Q: The target is a bacterial tRNA (cytidine(34)-2'-O)-methyltransferase.

Target sequence: MHIALLTPEIPGNTGNIGRLAVGIGARLHLIHPLGFSTSEKAVRRAGIDHWRLVDVVEHDSLAAFLGWAGGRPLHLFSSHGRRPHTACPFARGDVLLFGPESVGLPTALVDAHGAWRVPMPGPVRSLNLSNAVAVVSYAALQRISPSLFAETP

Starting minibinder: QEFESESDRRAYEAALRMLDYFLMRGPGENSVEALKEVVRILKSLPPNDDVENLIRFIERLIRRLEQQ

Backbone model:
């Protein structure tokens, strides 16, 4: 599984997502420009004990990332998506793309590709980025690795 | 993303910058014409997976814009 963040702005969110990525065995993709430094000091100050374990790749631009993503199934997550994230046909090795905290994914990309949403029954428009990534990633795990959710003896 | 020719690599990178500009700022007047130019540049390059993937994506984007 690949988790991709377009122009992440808040280092604490990226740090929390890095911890999640280690925990679920995902590769983390950071798509420039970033809103913060990726120095070990900056990321560590965000409280990430596992950052050096994170399998992280950086891409120079959204276009460069799209060239890399290639024929891999690419799923976009946006509060403007028409279908719920639970209907996404997650498969092993899929790429999950999330937008900047302030504005989300570009409209042109969402229009061209389509997107999924995390439904919000309450009065906020969207979850914090790190929470949204966790919700989506665990929905993906439930579909890809259902035995992970089996009852423990 | 690897090219034997430096001129091919520079053309590829220019095409990426043109595409990225459109994606990040959204459609304007002549967006379809600009995207068709990006496709022409990419089609002039030696084929590889990244080039072919981008052509396919941009052609889908052009079709979407032409339906509006």
């Amino acid at each position: 599984m690949h988790i991709a963040l377009l122009t992440p702005e808040i280092p604490g969110n990226t740090g929390n997502i890095g911890r999640l990525a280690v925990g679920i065995g995902a590769r983390l993709h950071l798509i420039h420009p970033l809103g913060f430094s990726t120095s070990e000091k900056a990321v560590r100050r965000a409280g990430i004990d596992h950052w050096r374990l994170v399998d992280v790749v950086e891409h120079d631009s959204l276009a460069a990332f799209l060239g890399w993503a290639g024929g891999r199934p690419l799923h976009l997550f946006s509060s403007h998506g028409r279908r719920p994230h639970t209907a996404c046909p997650f498969a092993r090795g899929d790429v999950l793309l999330f937008g900047p905290e302030s504005v989300g994914l570009p409209t042109a990309l969402v229009d061209a590709h389509g997107a999924w949403r995390v439904p919000m029954p309450g009065p906020v428009r969207s979850l914090n980025l790190s929470n949204a990534v966790a919700v989506v990633s665990y929905a993906a795990l439930q579909r890809i690795s259902p035995s992970l959710f089996a009852e423990t003896p | 993303q690897e090219f034997e020719s430096e001129s091919d690599r520079r053309a590829y990178e220019a095409a990426l910058r043109m595409l990225d500009y459109f994606l990040m700022r959204g459609p304007g007047e002549n967006s379809v014409e600009a995207l068709k130019e990006v496709v022409r540049i990419l089609k002039s390059l030696p084929p590889n997976d990244d080039v072919e993937n981008l052509i396919r994506f941009i052609e889908r984007l052009i079709r979407r814009l032409e339906q509006q």

A: Every structure and outcome here is computed, not measured.

Q: In the binder's first helix, Asp20 hydrogen-bonds to the backbone of target Leu62, while Leu23 and Met24 rest against that leucine. What does D20M/L23V/M24Y do to affinity?

A: It sharply reduces predicted affinity, leaving no reliable bound structure. Methionine cannot replace aspartate's hydrogen bonding, though any of the three mutations could be responsible. The starting design remains the baseline, the best so far.

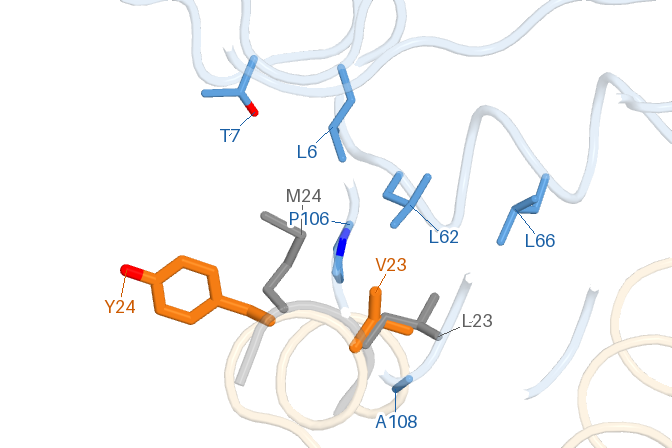
M24Y and L23V overlaid on the baseline pose near target Leu62 and Leu66, with old side chains gray, new ones orange and target residues blue. Dashes in these pictures mark polar contacts in a single prediction; the text goes by what most predictions agree on, which may be fewer bonds.

Q: Binder Leu19 touches target Ala63. In the third helix, Leu54 meets target Leu66 and Gly67, and Phe57 meets Leu66 and Leu109. Which way does binding move with L19Y/L54R/F57Y?

A: Steeply downward in the prediction, with no dependable placement. A charge at position 54 may suit this nonpolar patch poorly.

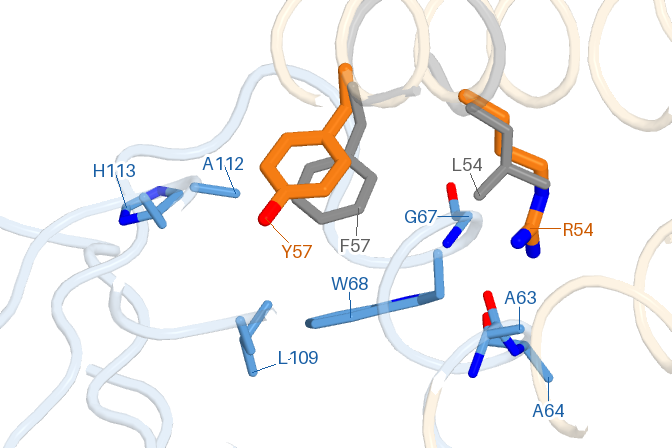
F57Y and L54R overlaid on the baseline pose near target Gly67, Trp68 and Leu109.

Q: Binder Phe22, Asp50 and Leu61 lie against target Ala108, Gly67 and Ala112, respectively. Which binds more tightly, F22I/D50L/L61R or the baseline?

A: The baseline, by a wide predicted margin. The variant's position is uncertain, so contacts cannot explain the loss.

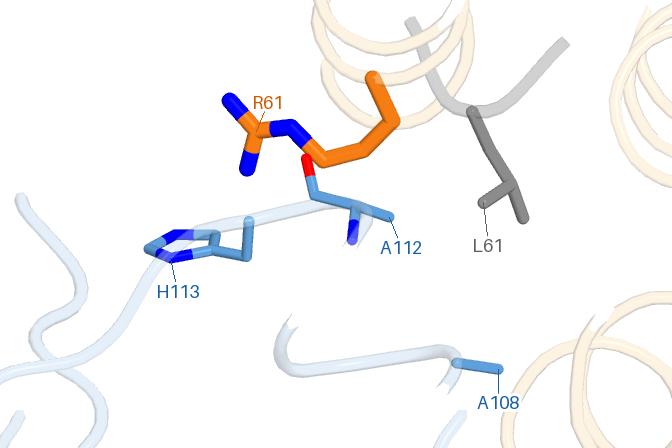
L61R near target Ala108, Ala112 and His113.

Q: Can D20Q/L23I/D50F out-bind the baseline? It changes the binder's Asp20 and Leu23, both at target Leu62, and Asp50, at target Gly67.

A: No, it is predicted to fall far short, without a convincing complex. Glutamine is longer than aspartate and uncharged, which may spoil the backbone hydrogen bond.

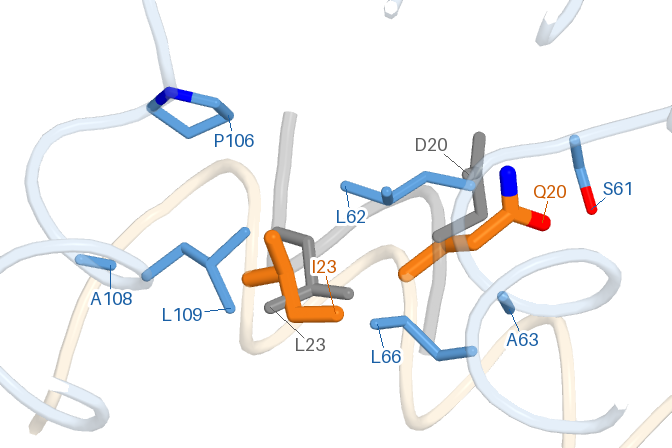
L23I and D20Q near target Ser61, Leu62 and Ala63.

Q: Binder Leu19 and Phe22 cover target Ala63 and Ala108, while Arg60 has no lasting partner. What happens with L19N/F22Y/R60E?

A: Predicted binding gets much weaker, and no clear arrangement emerges. Polar groups may be unwelcome against those alanines.

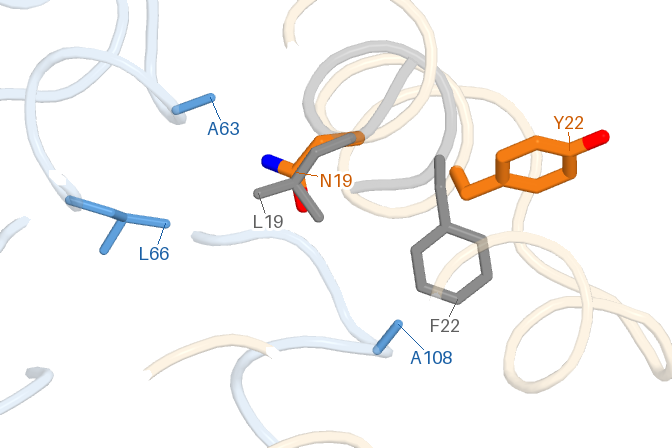
L19N and F22Y near target Ala63, Leu66 and Ala108.

Q: Does L19M/D20E/N53G improve binding? The original binder residues contact target Ala63, the Leu62 backbone and Gly70, respectively.

A: No, it is expected to bind far worse and cannot be placed reliably. Glutamate keeps the charge, but its extra carbon may misplace it.

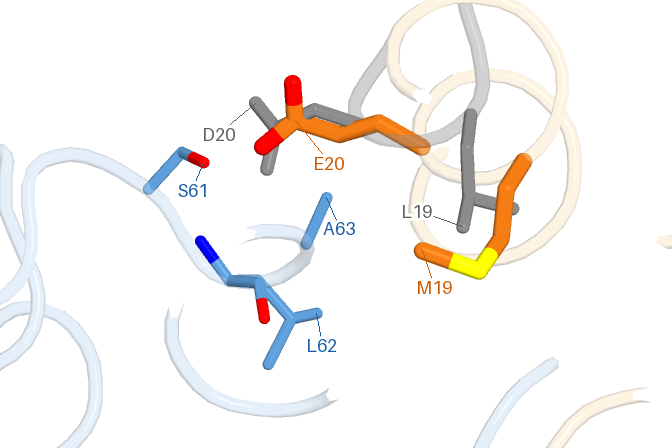
D20E and L19M near target Ser61, Leu62 and Ala63.

Q: L19M/A34Y/N53G again changes the residues facing target Ala63 and Gly70, plus Ala34 in the binder's second helix, which has no regular contact. What does that do to affinity?

A: It raises predicted affinity, and this variant becomes the baseline. Met19 still covers Ala63, Gly53 only brushes target Leu66, Gly67 and Gly70, and Tyr34 finds no partner. Binder Asp20 gains a hydrogen bond to Ser61 and contact with Ala63, while Phe22 leaves Ala108. Removing a side chain may let the helices settle better. The shared mutations also point to D20E as the previous variant's problem, although A34Y differs too.

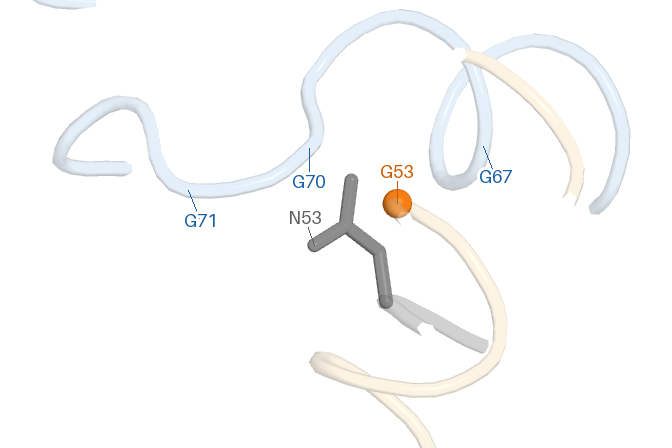
N53G near target Gly67, Gly70 and Gly71.

Q: Binder Leu16 spans target Ala63 and Ala64, Asp50 grazes Gly67 and Trp68, and Phe57 meets Leu66 and Leu109. Which way does L16I/D50V/F57M move binding?

A: Downward, by prediction. Val50 sits against Gly67 and Met57 additionally reaches target His113, but Ile16 misses Ala64 and Asp20 loses its bond to the Leu62 backbone. Those first-helix losses may outweigh the gains.

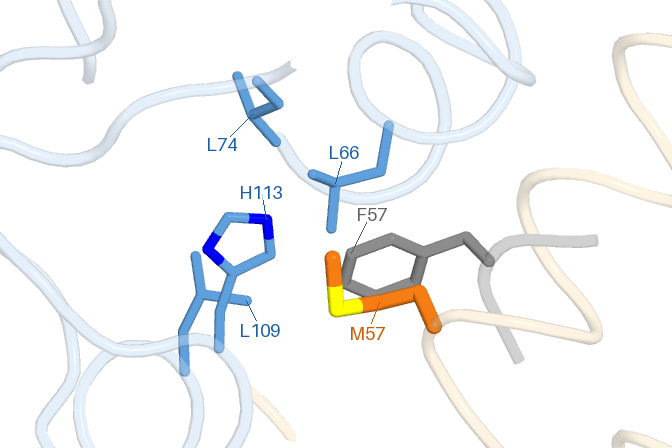
F57M near target Leu66, Leu74, Leu109 and His113.

Q: Binder Ser44 and Glu52 lack stable contacts, and Asp50 skims target Gly67 and Trp68. Which binds more tightly, S44A/D50L/E52D or the baseline?

A: The baseline is predicted to. Of the new residues, only Leu50 touches the target, lightly, at Gly67. Binder Phe57 gains His113 and Leu65 gains Ala112, but Asp20 again loses its Leu62 bond, perhaps because the binder shifts.

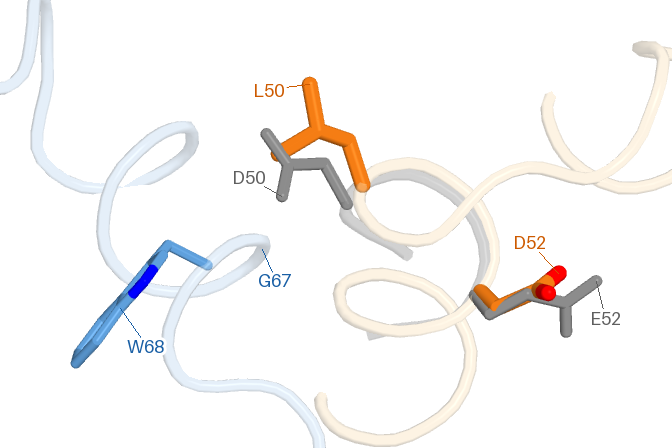
D50L and E52D near target Gly67 and Trp68.

Q: Can E4P/D49P/V51A out-bind the baseline? Binder Glu4, in a loop, and Val51 have no persistent contacts, and Asp49 just brushes target Gly67.

A: Yes, it is predicted to, and it becomes the baseline. Pro49 still only brushes Gly67, and Pro4 and Ala51 have no partners, but binder Arg60 gains a hydrogen bond to the target's Gly70 backbone. The benefit looks indirect: proline may steady the start of the third helix.

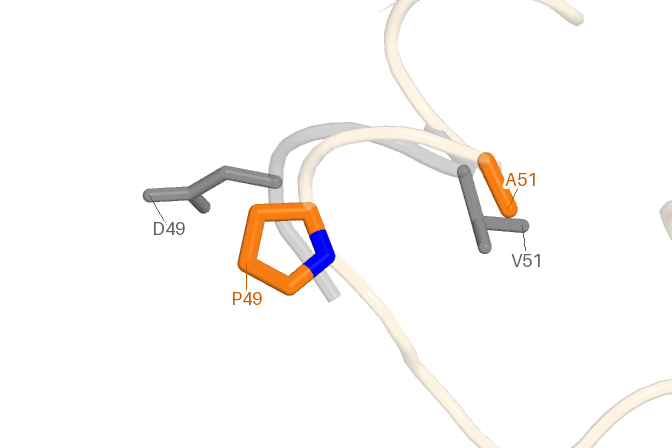
D49P and V51A, with no target residue close enough to draw.

Q: Binder Asp20 now hydrogen-bonds to target Ser61 and the Ala63 backbone. In the binder's loop, Pro27 touches target Ala108 and Gly28 has no partner. What happens with D20E/P27I/G28Q?

A: Predicted binding weakens greatly, with no trustworthy complex. Glutamate may again be too long, though replacing proline and glycine could also reshape the loop.

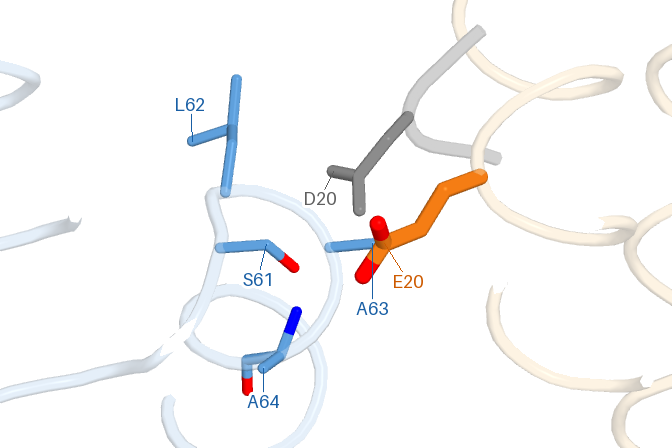
D20E overlaid on the baseline pose near target Ser61, Leu62, Ala63 and Ala64.

Q: Does L16Y/D20N/R56Y improve binding? Binder Leu16 covers target Ala63 and Ala64, Asp20 bonds to Ser61 and Ala63, and Arg56 grazes Gly70 and Gly71.

A: No, predicted binding is far worse. Tyr56 lies against both glycines, but Tyr16 keeps only Ala64, and Asn20 bonds only to the Leu62 backbone. Binder Pro27 loses Ala108, and Arg60 loses its Gly70 bond. Asparagine matches aspartate's size, so charge may matter too: a target helix begins here, and its exposed backbone NH groups suit a carboxylate.

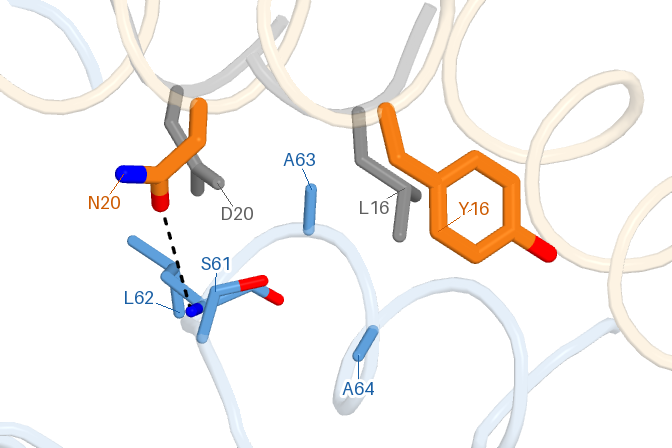
D20N and L16Y near target Ser61, Leu62, Ala63 and Ala64.

Q: Binder Phe57 rests on target Leu66, and Arg60 bonds to the Gly70 backbone. What does F57R/R60Y do to affinity?

A: It raises predicted affinity, giving a new baseline. Arg57 lies along target Leu66 and Leu74 and hydrogen-bonds to the backbones of Gly70 and Arg72. Tyr60 bonds to the Ala112 backbone and leans on Ala112 and His113. Binder Phe22 regains Ala108, and Arg64 replaces Leu61 against Ala112. Arginine's carbon stem probably suits the leucines while its tip reaches carbonyls beyond a helix end, though the two mutations' effects cannot be separated.

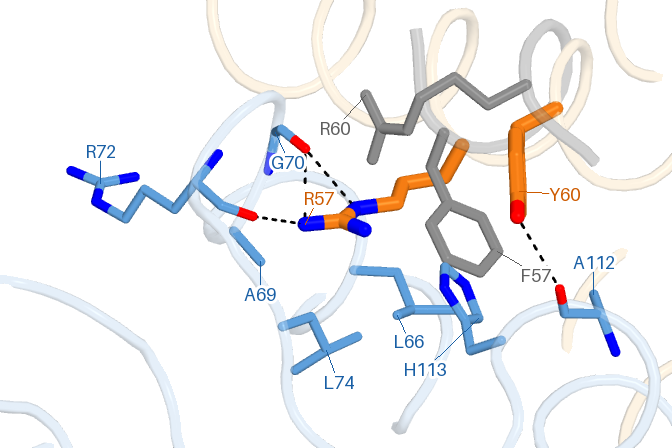
F57R and R60Y near target Leu66, Gly70, Arg72, Leu74, Ala112 and His113.

Q: Binder Leu23 meets target Leu62 and Leu109, while Asp50 and Gly53 skim the area around Gly67. Which way does L23V/D50N/G53H move binding?

A: Sharply downward in the prediction, with no settled placement. Valine may be too short to bridge the leucines, and histidine may crowd the facing helix.

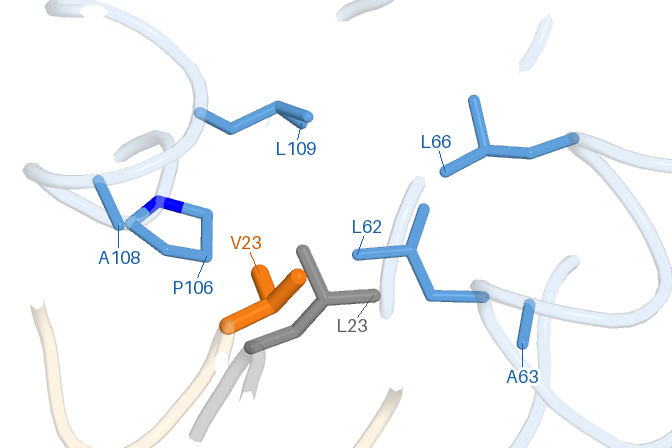
L23V near target Leu62, Leu66 and Leu109.

Q: Binder Leu16 covers target Ala63 and Ala64, and Arg57 links the Leu66 and Leu74 patch to the Gly70 and Arg72 backbones. Which binds more tightly, L16F/R57K or the baseline?

A: The baseline is predicted to, by far, and the variant has no reliable bound structure. Lysine keeps the charge but lacks arginine's forked hydrogen-bonding tip, and phenylalanine may be too bulky.

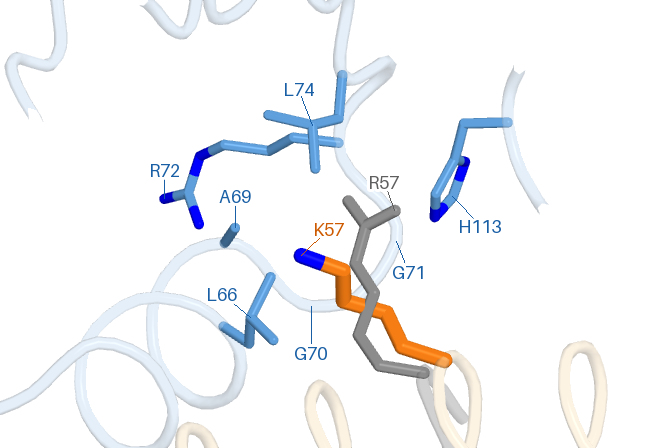
R57K overlaid on the baseline pose near target Leu66, Gly70, Arg72 and Leu74.

Q: Can G28Q/R56E out-bind the baseline? Binder Gly28 has no partner, and Arg56 lightly touches target Gly70 and Gly71.

A: No, it is predicted to fall short. Gln28 makes no regular contact, while Glu56 touches Gly71 and bonds to its backbone. Binder Arg57 gains a bond to His113, and Leu61 meets Leu109 and Ala112. But Tyr60 and Arg64 both lose Ala112, which may cost more than the new contacts repay.

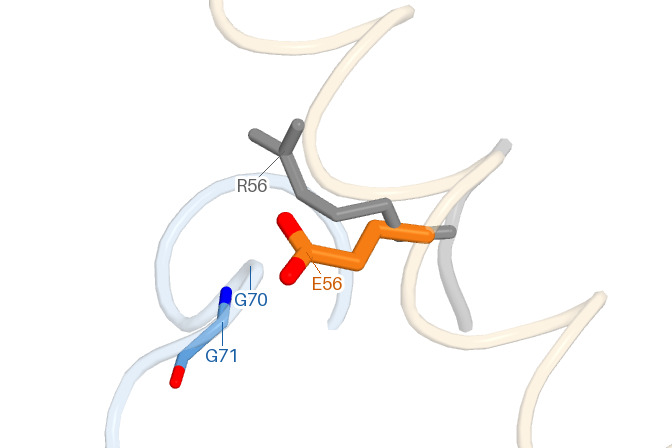
R56E near target Gly70 and Gly71.

Q: What happens with R56E/R57F? It changes binder Arg56, beside target Gly70 and Gly71, and Arg57, which touches Leu66 and Leu74 and bonds to Gly70 and Arg72.

A: Predicted binding gets much weaker, with no convincing complex. The previous variant carries R56E and loses less, so suspicion falls on R57F. Phenylalanine serves in earlier baselines, but with Arg60 now replaced, neither position offers an arginine to the Gly70 backbone.

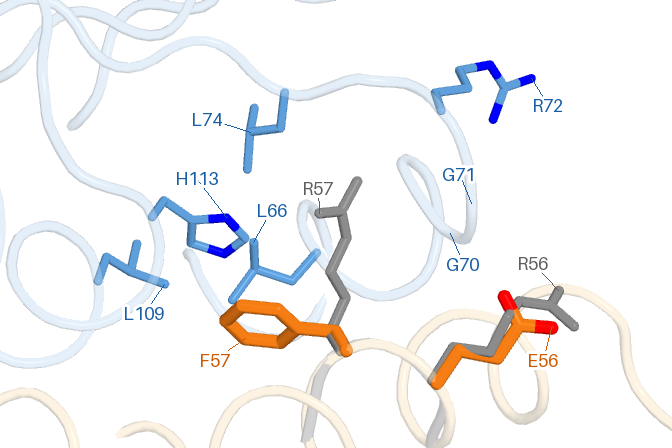
R57F and R56E overlaid on the baseline pose near target Leu66, Gly70, Gly71 and Arg72.

Q: Which design is best overall?

A: The one carrying E4P/L19M/A34Y/D49P/V51A/N53G/F57R/R60Y. It is predicted to bind far better than the start, with a confidently modelled interface.

Final sequence: QEFPSESDRRAYEAALRMMDYFLMRGPGENSVEYLKEVVRILKSLPPNPDAEGLIRRIEYLIRRLEQQ

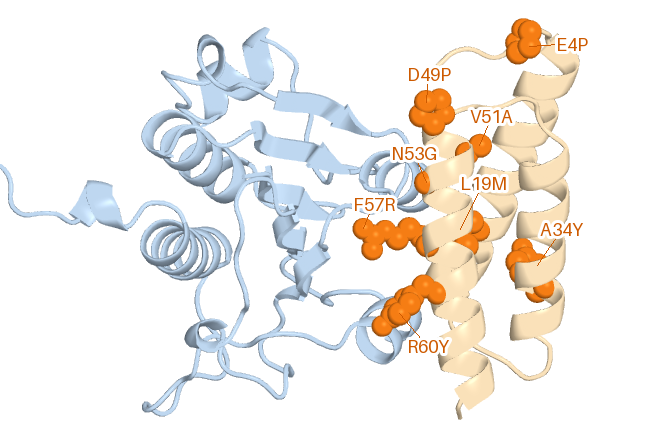
The final complex, with the target pale blue, the binder pale orange and side chains that differ from the start as orange spheres.

Q: What does this target want from a binder?

A: The predictions favor nonpolar cover for its helices, edged with backbone hydrogen bonds. In the binder's first helix, that means Leu16 and Met19 around target Ala63, Leu23 against Leu62 and Leu109, and Phe22, with the loop's Pro27, at Ala108. Position 20 favors short, charged aspartate, bonded to target Ser61 and the Leu62 and Ala63 backbones.

In the third helix, they favor Leu54 against target Leu66 and Gly67, Arg57 reaching the Gly70 and Arg72 backbones, and Tyr60 and Arg64 bonded to the Ala112 backbone.

They disfavor replacing Asp20 or, once installed, Arg57, even with similar residues, as well as aromatics at 16, valine or isoleucine at 23, and hydrophobic residues at 50. Because every variant combines mutations, each of these preferences is an inference.